# Substitutions in a minibinder against a DUF433 protein

The target was a DUF433 domain-containing protein from Planctomycetia.

Target sequence: MERPEALIERLPGCLHWSPDGEIRVVGHRIGLYHLIHYYNEGYNAEMLLCQFPTLHLVVIHKVLVFYLENREAVDAYIAEYRAELDHLRATGRHAPSLAEMRARLEAREQAVTVNADRV

Starting binder sequence: ERRLVRLMARSIRERIVRRLSRDLGEEDIEEAIEFAEEVFLDMVPGDFDDEDDDFDEEDYAAGLFDTPRLQYLRWLLSEIVLRAIRVFRERKRQ

All structures were predicted, and every effect on binding was computed from those models rather than measured.

## P68L/L76Y

This mutant underperformed the starting sequence by a wide margin in silico. The binder's P68 had rested against target Y81 and E84, and its L76, farther along helix 4, against target H94. The mutant could not be placed reliably, so its contacts were unknown. Losing the rigid proline or crowding H94 with a larger ring could each have been responsible.

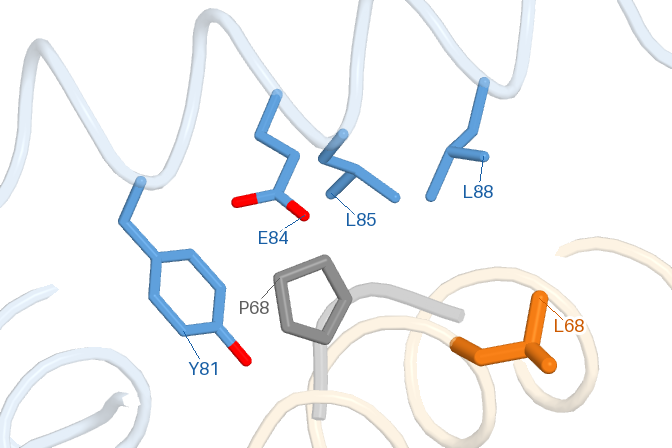
P68L laid onto the parent's pose near target Y81, E84, L85 and L88, with the old side chain gray, the new one orange and target residues blue. Throughout, dashed lines are the polar contacts of just the one model drawn; the text counts only contacts that most of the models share.

## E38F/Y72D

The pair was computed to be strongly unfavorable, and no dependable complex emerged. In the parent sequence, binder E38 formed a salt bridge with target R108, while Y72 lay across target L88, R89 and G92 and hydrogen-bonded to the R93 backbone. Phenylalanine cannot form that ion pair, and aspartate has neither the reach nor the surface of tyrosine.

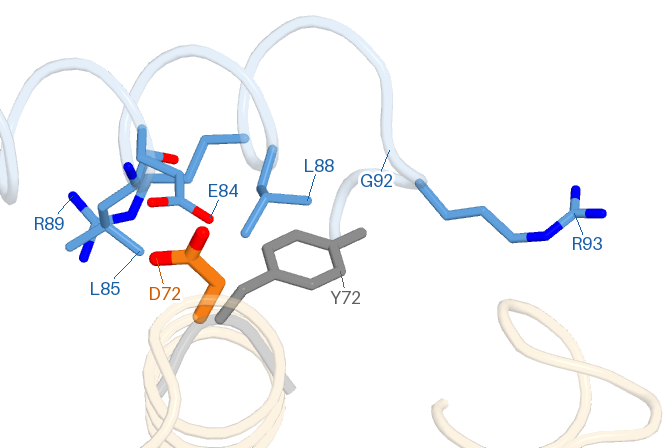
Y72D laid onto the parent's pose, with target L88, R89, G92 and R93.

## L76D/R83Y

L76D/R83Y fell far below the parent sequence in silico. Binder R83 had hydrogen-bonded to the backbone of target A95 and P96 while lying along A95, L98 and M101, a double role that tyrosine would struggle to fill. Aspartate also put a charge where L76 had met target H94. Without a trustworthy pose, both explanations remained inferences.

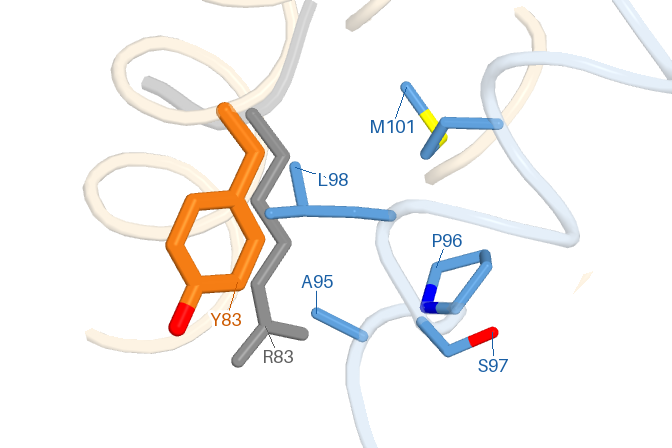
R83Y laid onto the parent's pose, with target A95, P96, L98 and M101.

## F35L/M43I

These helix 2 substitutions were computed to be roughly neutral, and the parent sequence was retained. Binder L35 reached the same target residues as phenylalanine had: M101, R104, L105 and R108. I43 likewise preserved the contacts with target R93 and P96, including the backbone hydrogen bond to R93. Other hydrophobic side chains apparently could do the same jobs.

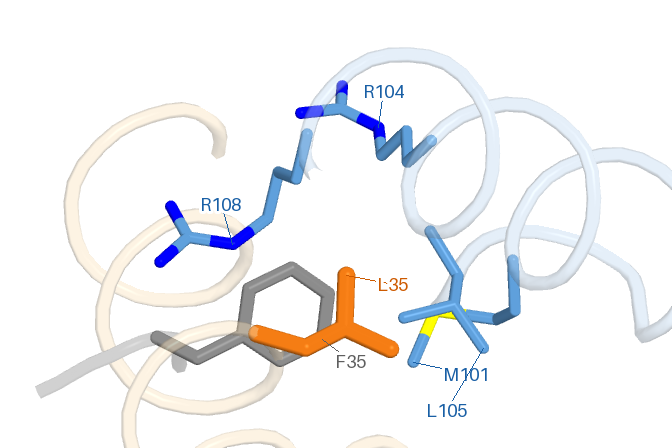
F35L beside target M101, R104, L105 and R108.

## E38G/T67F

The mutant underperformed in silico. Glycine gave up the packing and salt bridge between binder E38 and target R108, and only grazed R104; it also tends to destabilize helices. Binder F67 found target H34, whereas threonine had brushed D20, E22, R24 and Y81. The new aromatic contact perhaps failed to repay the loss in helix 2.

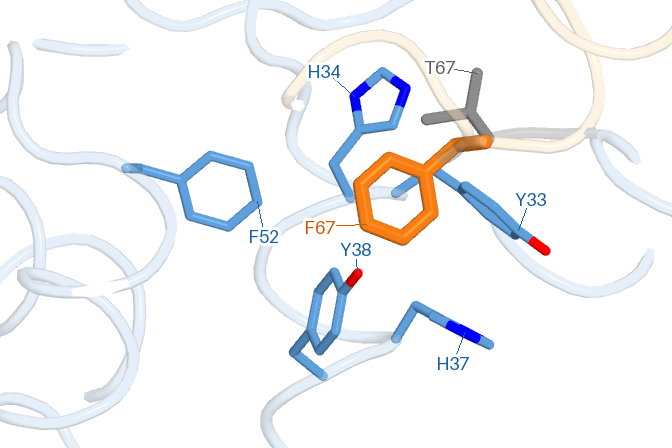
T67F near target Y33, H34 and F52, with the old binder laid onto the new pose.

## S11A/F35L/E79Q

Together, these substitutions were computed to be unfavorable. Binder position 11 had no persistent target contact with either residue, and position 79 only skimmed target A95. This time L35 kept target M101, R104 and L105 but lost R108. Since F35L had also appeared in a neutral mutant, it could not simply be blamed, and the contacts gave no clear explanation.

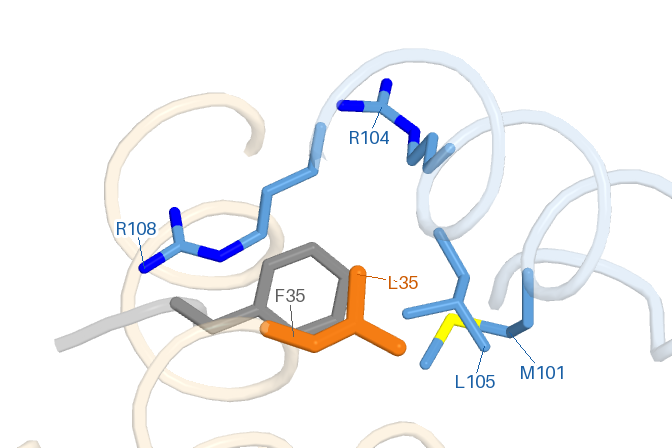
F35L with target M101, R104, L105 and R108 around it.

## E31Y/Q71Y

This double mutant also underperformed the parent sequence in silico. Binder Y31 traded a salt bridge with target R108 for packing and a hydrogen bond. The more conspicuous loss was in helix 4: Q71 had hydrogen-bonded to target H34 and Y81 and leaned on L85, whereas Y71 held no lasting contact. That site may suit a slender amide better than a rigid ring.

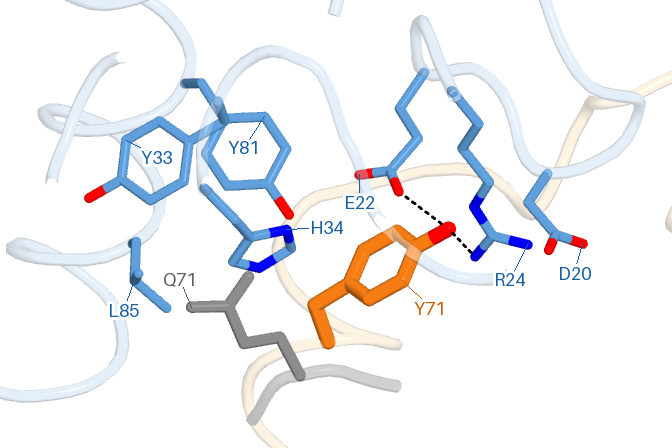
Q71Y near target H34, Y81 and L85.

## F55Y/L64A

F55Y/L64A outperformed the starting design in silico and became the parent sequence. Both positions lay in binder loops. Y55 stayed against target R29, adding a hydroxyl to the ring, while A64 gave up leucine's contact with target I30 and only brushed H34. Elsewhere, binder L76 gained target R93, and R83 lost its hydrogen bond to the A95 backbone. These changes did not readily explain the gain, though a smaller residue 64 may have let the loop settle differently.

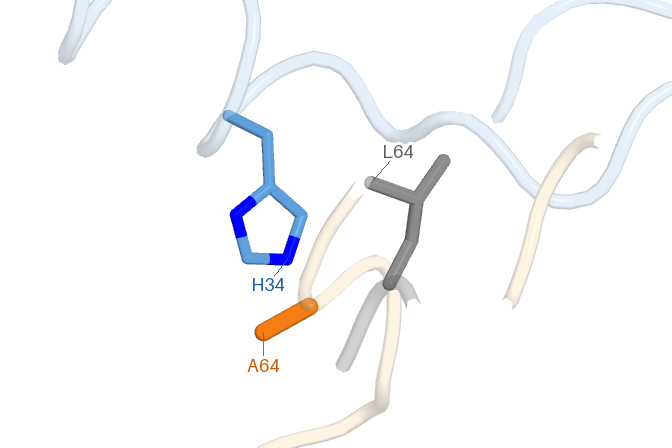
L64A near target H34, with the old binder laid onto the new pose.

## F35R/Y72D

The combination was computed to be highly unfavorable and yielded no credible pose. Arginine brought a positive charge to the binder position that had faced target M101, R104, L105 and R108, inviting repulsion. Aspartate again removed the binder ring that covered target L88, R89 and G92. Both Y72D mutants had now fared very poorly, although each carried another drastic substitution.

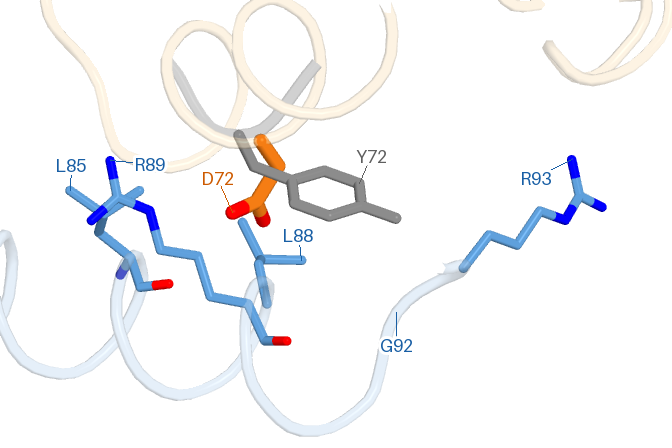
Y72D laid onto the parent's pose beside target L85, L88, R89, G92 and R93.

## F35V/R86I

In silico, F35V/R86I underperformed the parent sequence. Binder V35 still touched target L105 and R108 but no longer reached M101 or R104, and the neighboring binder residues E38 and V39 lost packing too. I86 met target L98 just as arginine had. The likelier cause was therefore valine, which is short and poorly suited to helices.

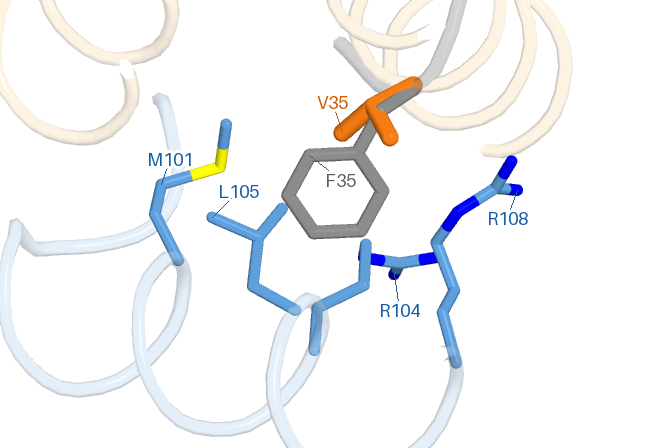
F35V facing target M101, R104, L105 and R108.

## E31Q/A64H/F65N

The triple substitution was computed to be unfavorable. Binder H64 hydrogen-bonded to target Q51 and packed against F52, and N65 gained packing and a backbone-to-backbone hydrogen bond with target R29, where the old residues had made only glancing contacts. However, binder D59 lost its own bond to the R29 backbone, and Q31 lost the salt bridge to target R108. The new loop contacts may have displaced a more useful arrangement.

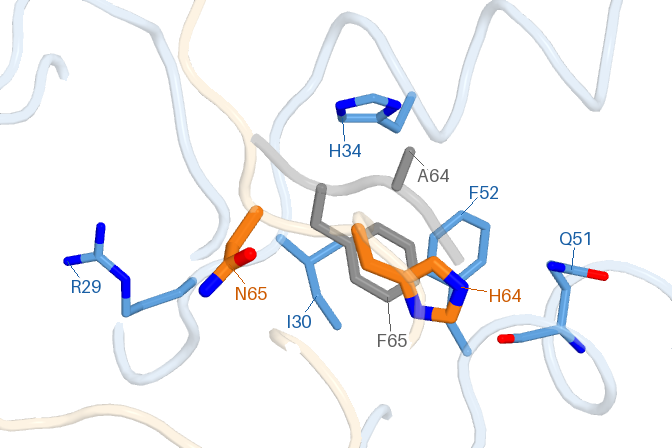
A64H and F65N among target R29, I30, H34, Q51 and F52.

## M43L/F88Y

This mutant outperformed in silico and was carried forward as the parent sequence. Binder L43 kept target P96 but lost methionine's contacts with R93, while Y88 lay against target L105 as phenylalanine had. The salt bridge from binder E31 to target R108 also disappeared, suggesting it was dispensable. The contacts did not account for the improvement, and neither substitution could be credited alone.

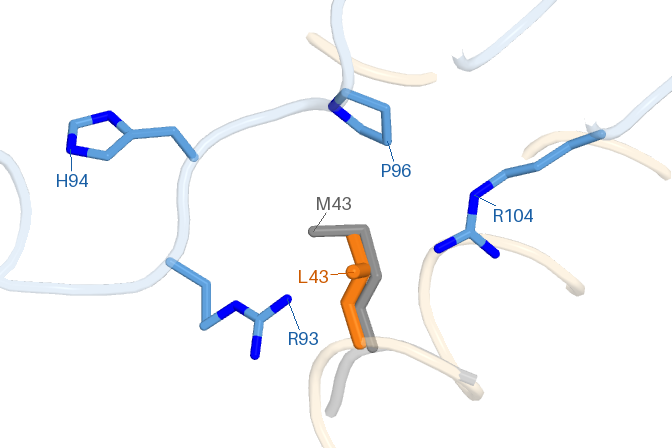
M43L near target R93, H94, P96 and R104.

## D59N/L76P

The computed effect was severely unfavorable, with no reliable placement of the binder. Its D59, in helix 3, had hydrogen-bonded to target H28, T54 and the R29 backbone, and asparagine would alter that network by replacing a charged acceptor with a neutral amide. Proline probably distorted helix 4, just where L76 had packed against target R93, H94 and A95.

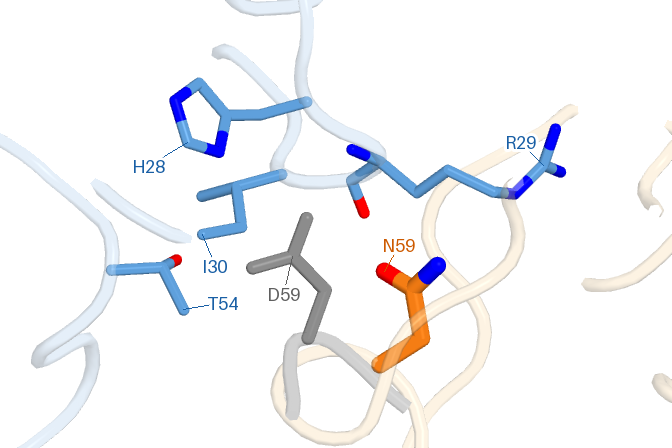
D59N laid onto the parent's pose, with target H28, R29, I30 and T54.

## V44L/Y88I

V44L/Y88I underperformed in silico. Both binder positions kept their partners, L44 against target R93 and I88 against target L105, so the cause was not obvious. Binder E31 did come close to target E109, a potentially repulsive pairing. An aromatic ring at 88 may also have covered L105 better than branched isoleucine did.

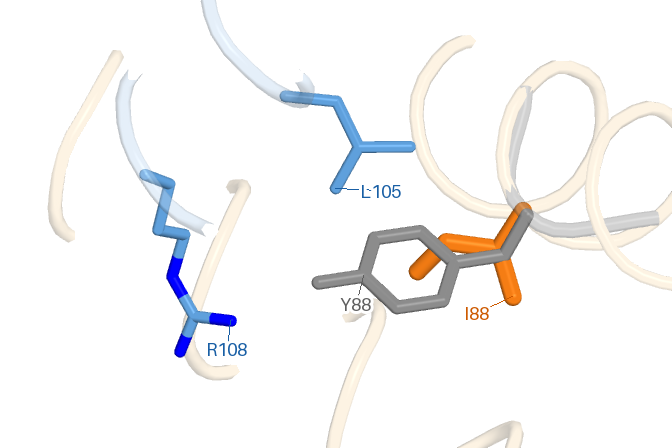
Y88I beside target L105 and R108.

## D50P/V87L

The pair was computed to make little difference and was not kept. Binder position 50, in a loop, stayed clear of the target. L87 reached target L98, M101, R102 and L105, where valine in the parent sequence had packed against only R102. Broader contact thus brought no net predicted gain, although a cost from the proline could have masked one.

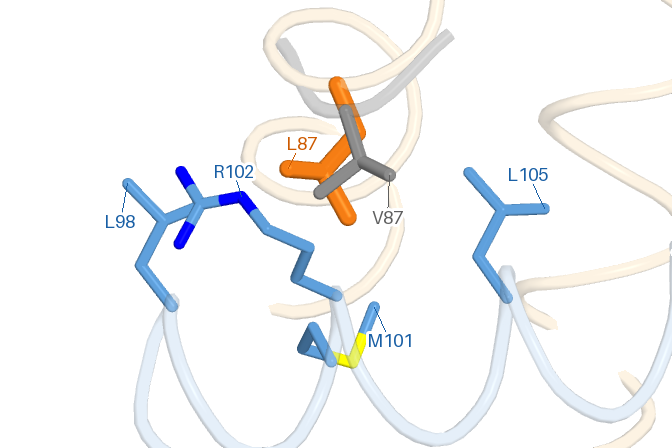
V87L among target L98, M101, R102 and L105.

## F35E/D42W

These substitutions were computed to be unfavorable. Binder E35 formed a salt bridge with target R108 but abandoned the packing against M101, R104 and L105, and binder E38 lost its own hold on R108. W42 made no stable contact, forfeiting aspartate's salt bridge to target R104. In effect, helix 2 had exchanged one acidic partner of R108 for another while shedding much of its grip.

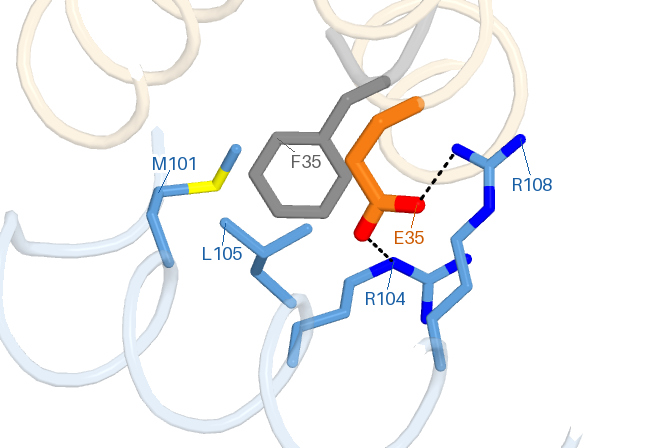
F35E facing target M101, R104, L105 and R108.

## V44T/D56E/V87I

The mutant outperformed the parent sequence in silico, and its substitutions were kept. Binder I87 added target L98 and M101 to valine's contact with R102. T44 loosened its contact with target R93, which gained a salt bridge from binder D47, while E56 lost aspartate's faint touch on target T54. Fuller packing and the new ion pair were both plausible contributors, but the neutral result with V87L cautioned against crediting packing alone.

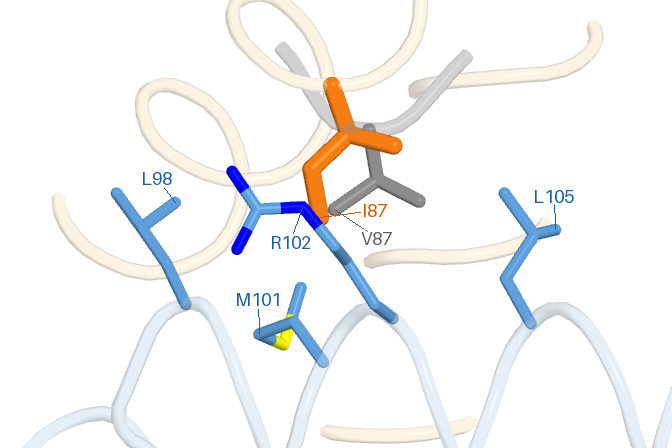
V87I among target L98, M101, R102 and L105.

## The resulting design

The best design carried M43L/V44T/F55Y/D56E/L64A/V87I/F88Y. It outperformed the starting sequence by a large margin in silico, and its interface was predicted with confidence.

Final binder sequence: ERRLVRLMARSIRERIVRRLSRDLGEEDIEEAIEFAEEVFLDLTPGDFDDEDDDYEEEDYAAGAFDTPRLQYLRWLLSEIVLRAIRIYRERKRQ

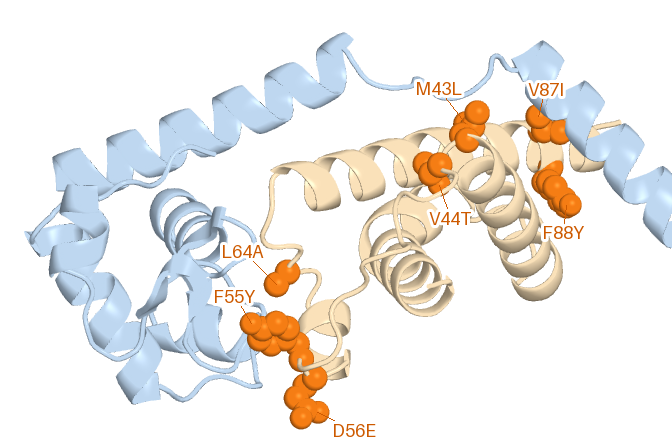
The whole final complex, with the target pale blue, the binder pale orange and side chains that differ from the start as orange spheres.

## What the predictions favored

The models favored hydrophobic cover for target P96, L98, M101 and L105, supplied by binder F35, V39, L43, I80, I87 and Y88. Position 35 appeared to need a sizable nonpolar side chain: leucine was tolerated in one combination, whereas mutants with valine, glutamate or arginine underperformed. Complementary charges bordered this patch, with binder E38, D42, D47 and E90 pairing with target R108, R104, R93 and R102, respectively, and binder R91 with target E109.

Along helix 4, the best models retained P68 against target Y81 and E84, the Q71 amide at target H34, the Y72 ring over target L88 to G92, L76 against target H94, and R83 reaching the target backbone at P96. Around target R29, they favored polar groups: in the final complex, binder D59 hydrogen-bonded to target H28, T54 and the R29 backbone, and the Y55 ring lay on R29 while hydrogen-bonding to target R24. Nearby, a small A64 sufficed to pack against target I30 and F52.

The predictions argued against proline or glycine within the contacting helices, charges in place of the packing residues at binder positions 35, 72 and 76, and bulky rings in place of the polar residues at 38, 42, 71 and 83. Because every mutant combined substitutions, these preferences remained inferences about individual positions.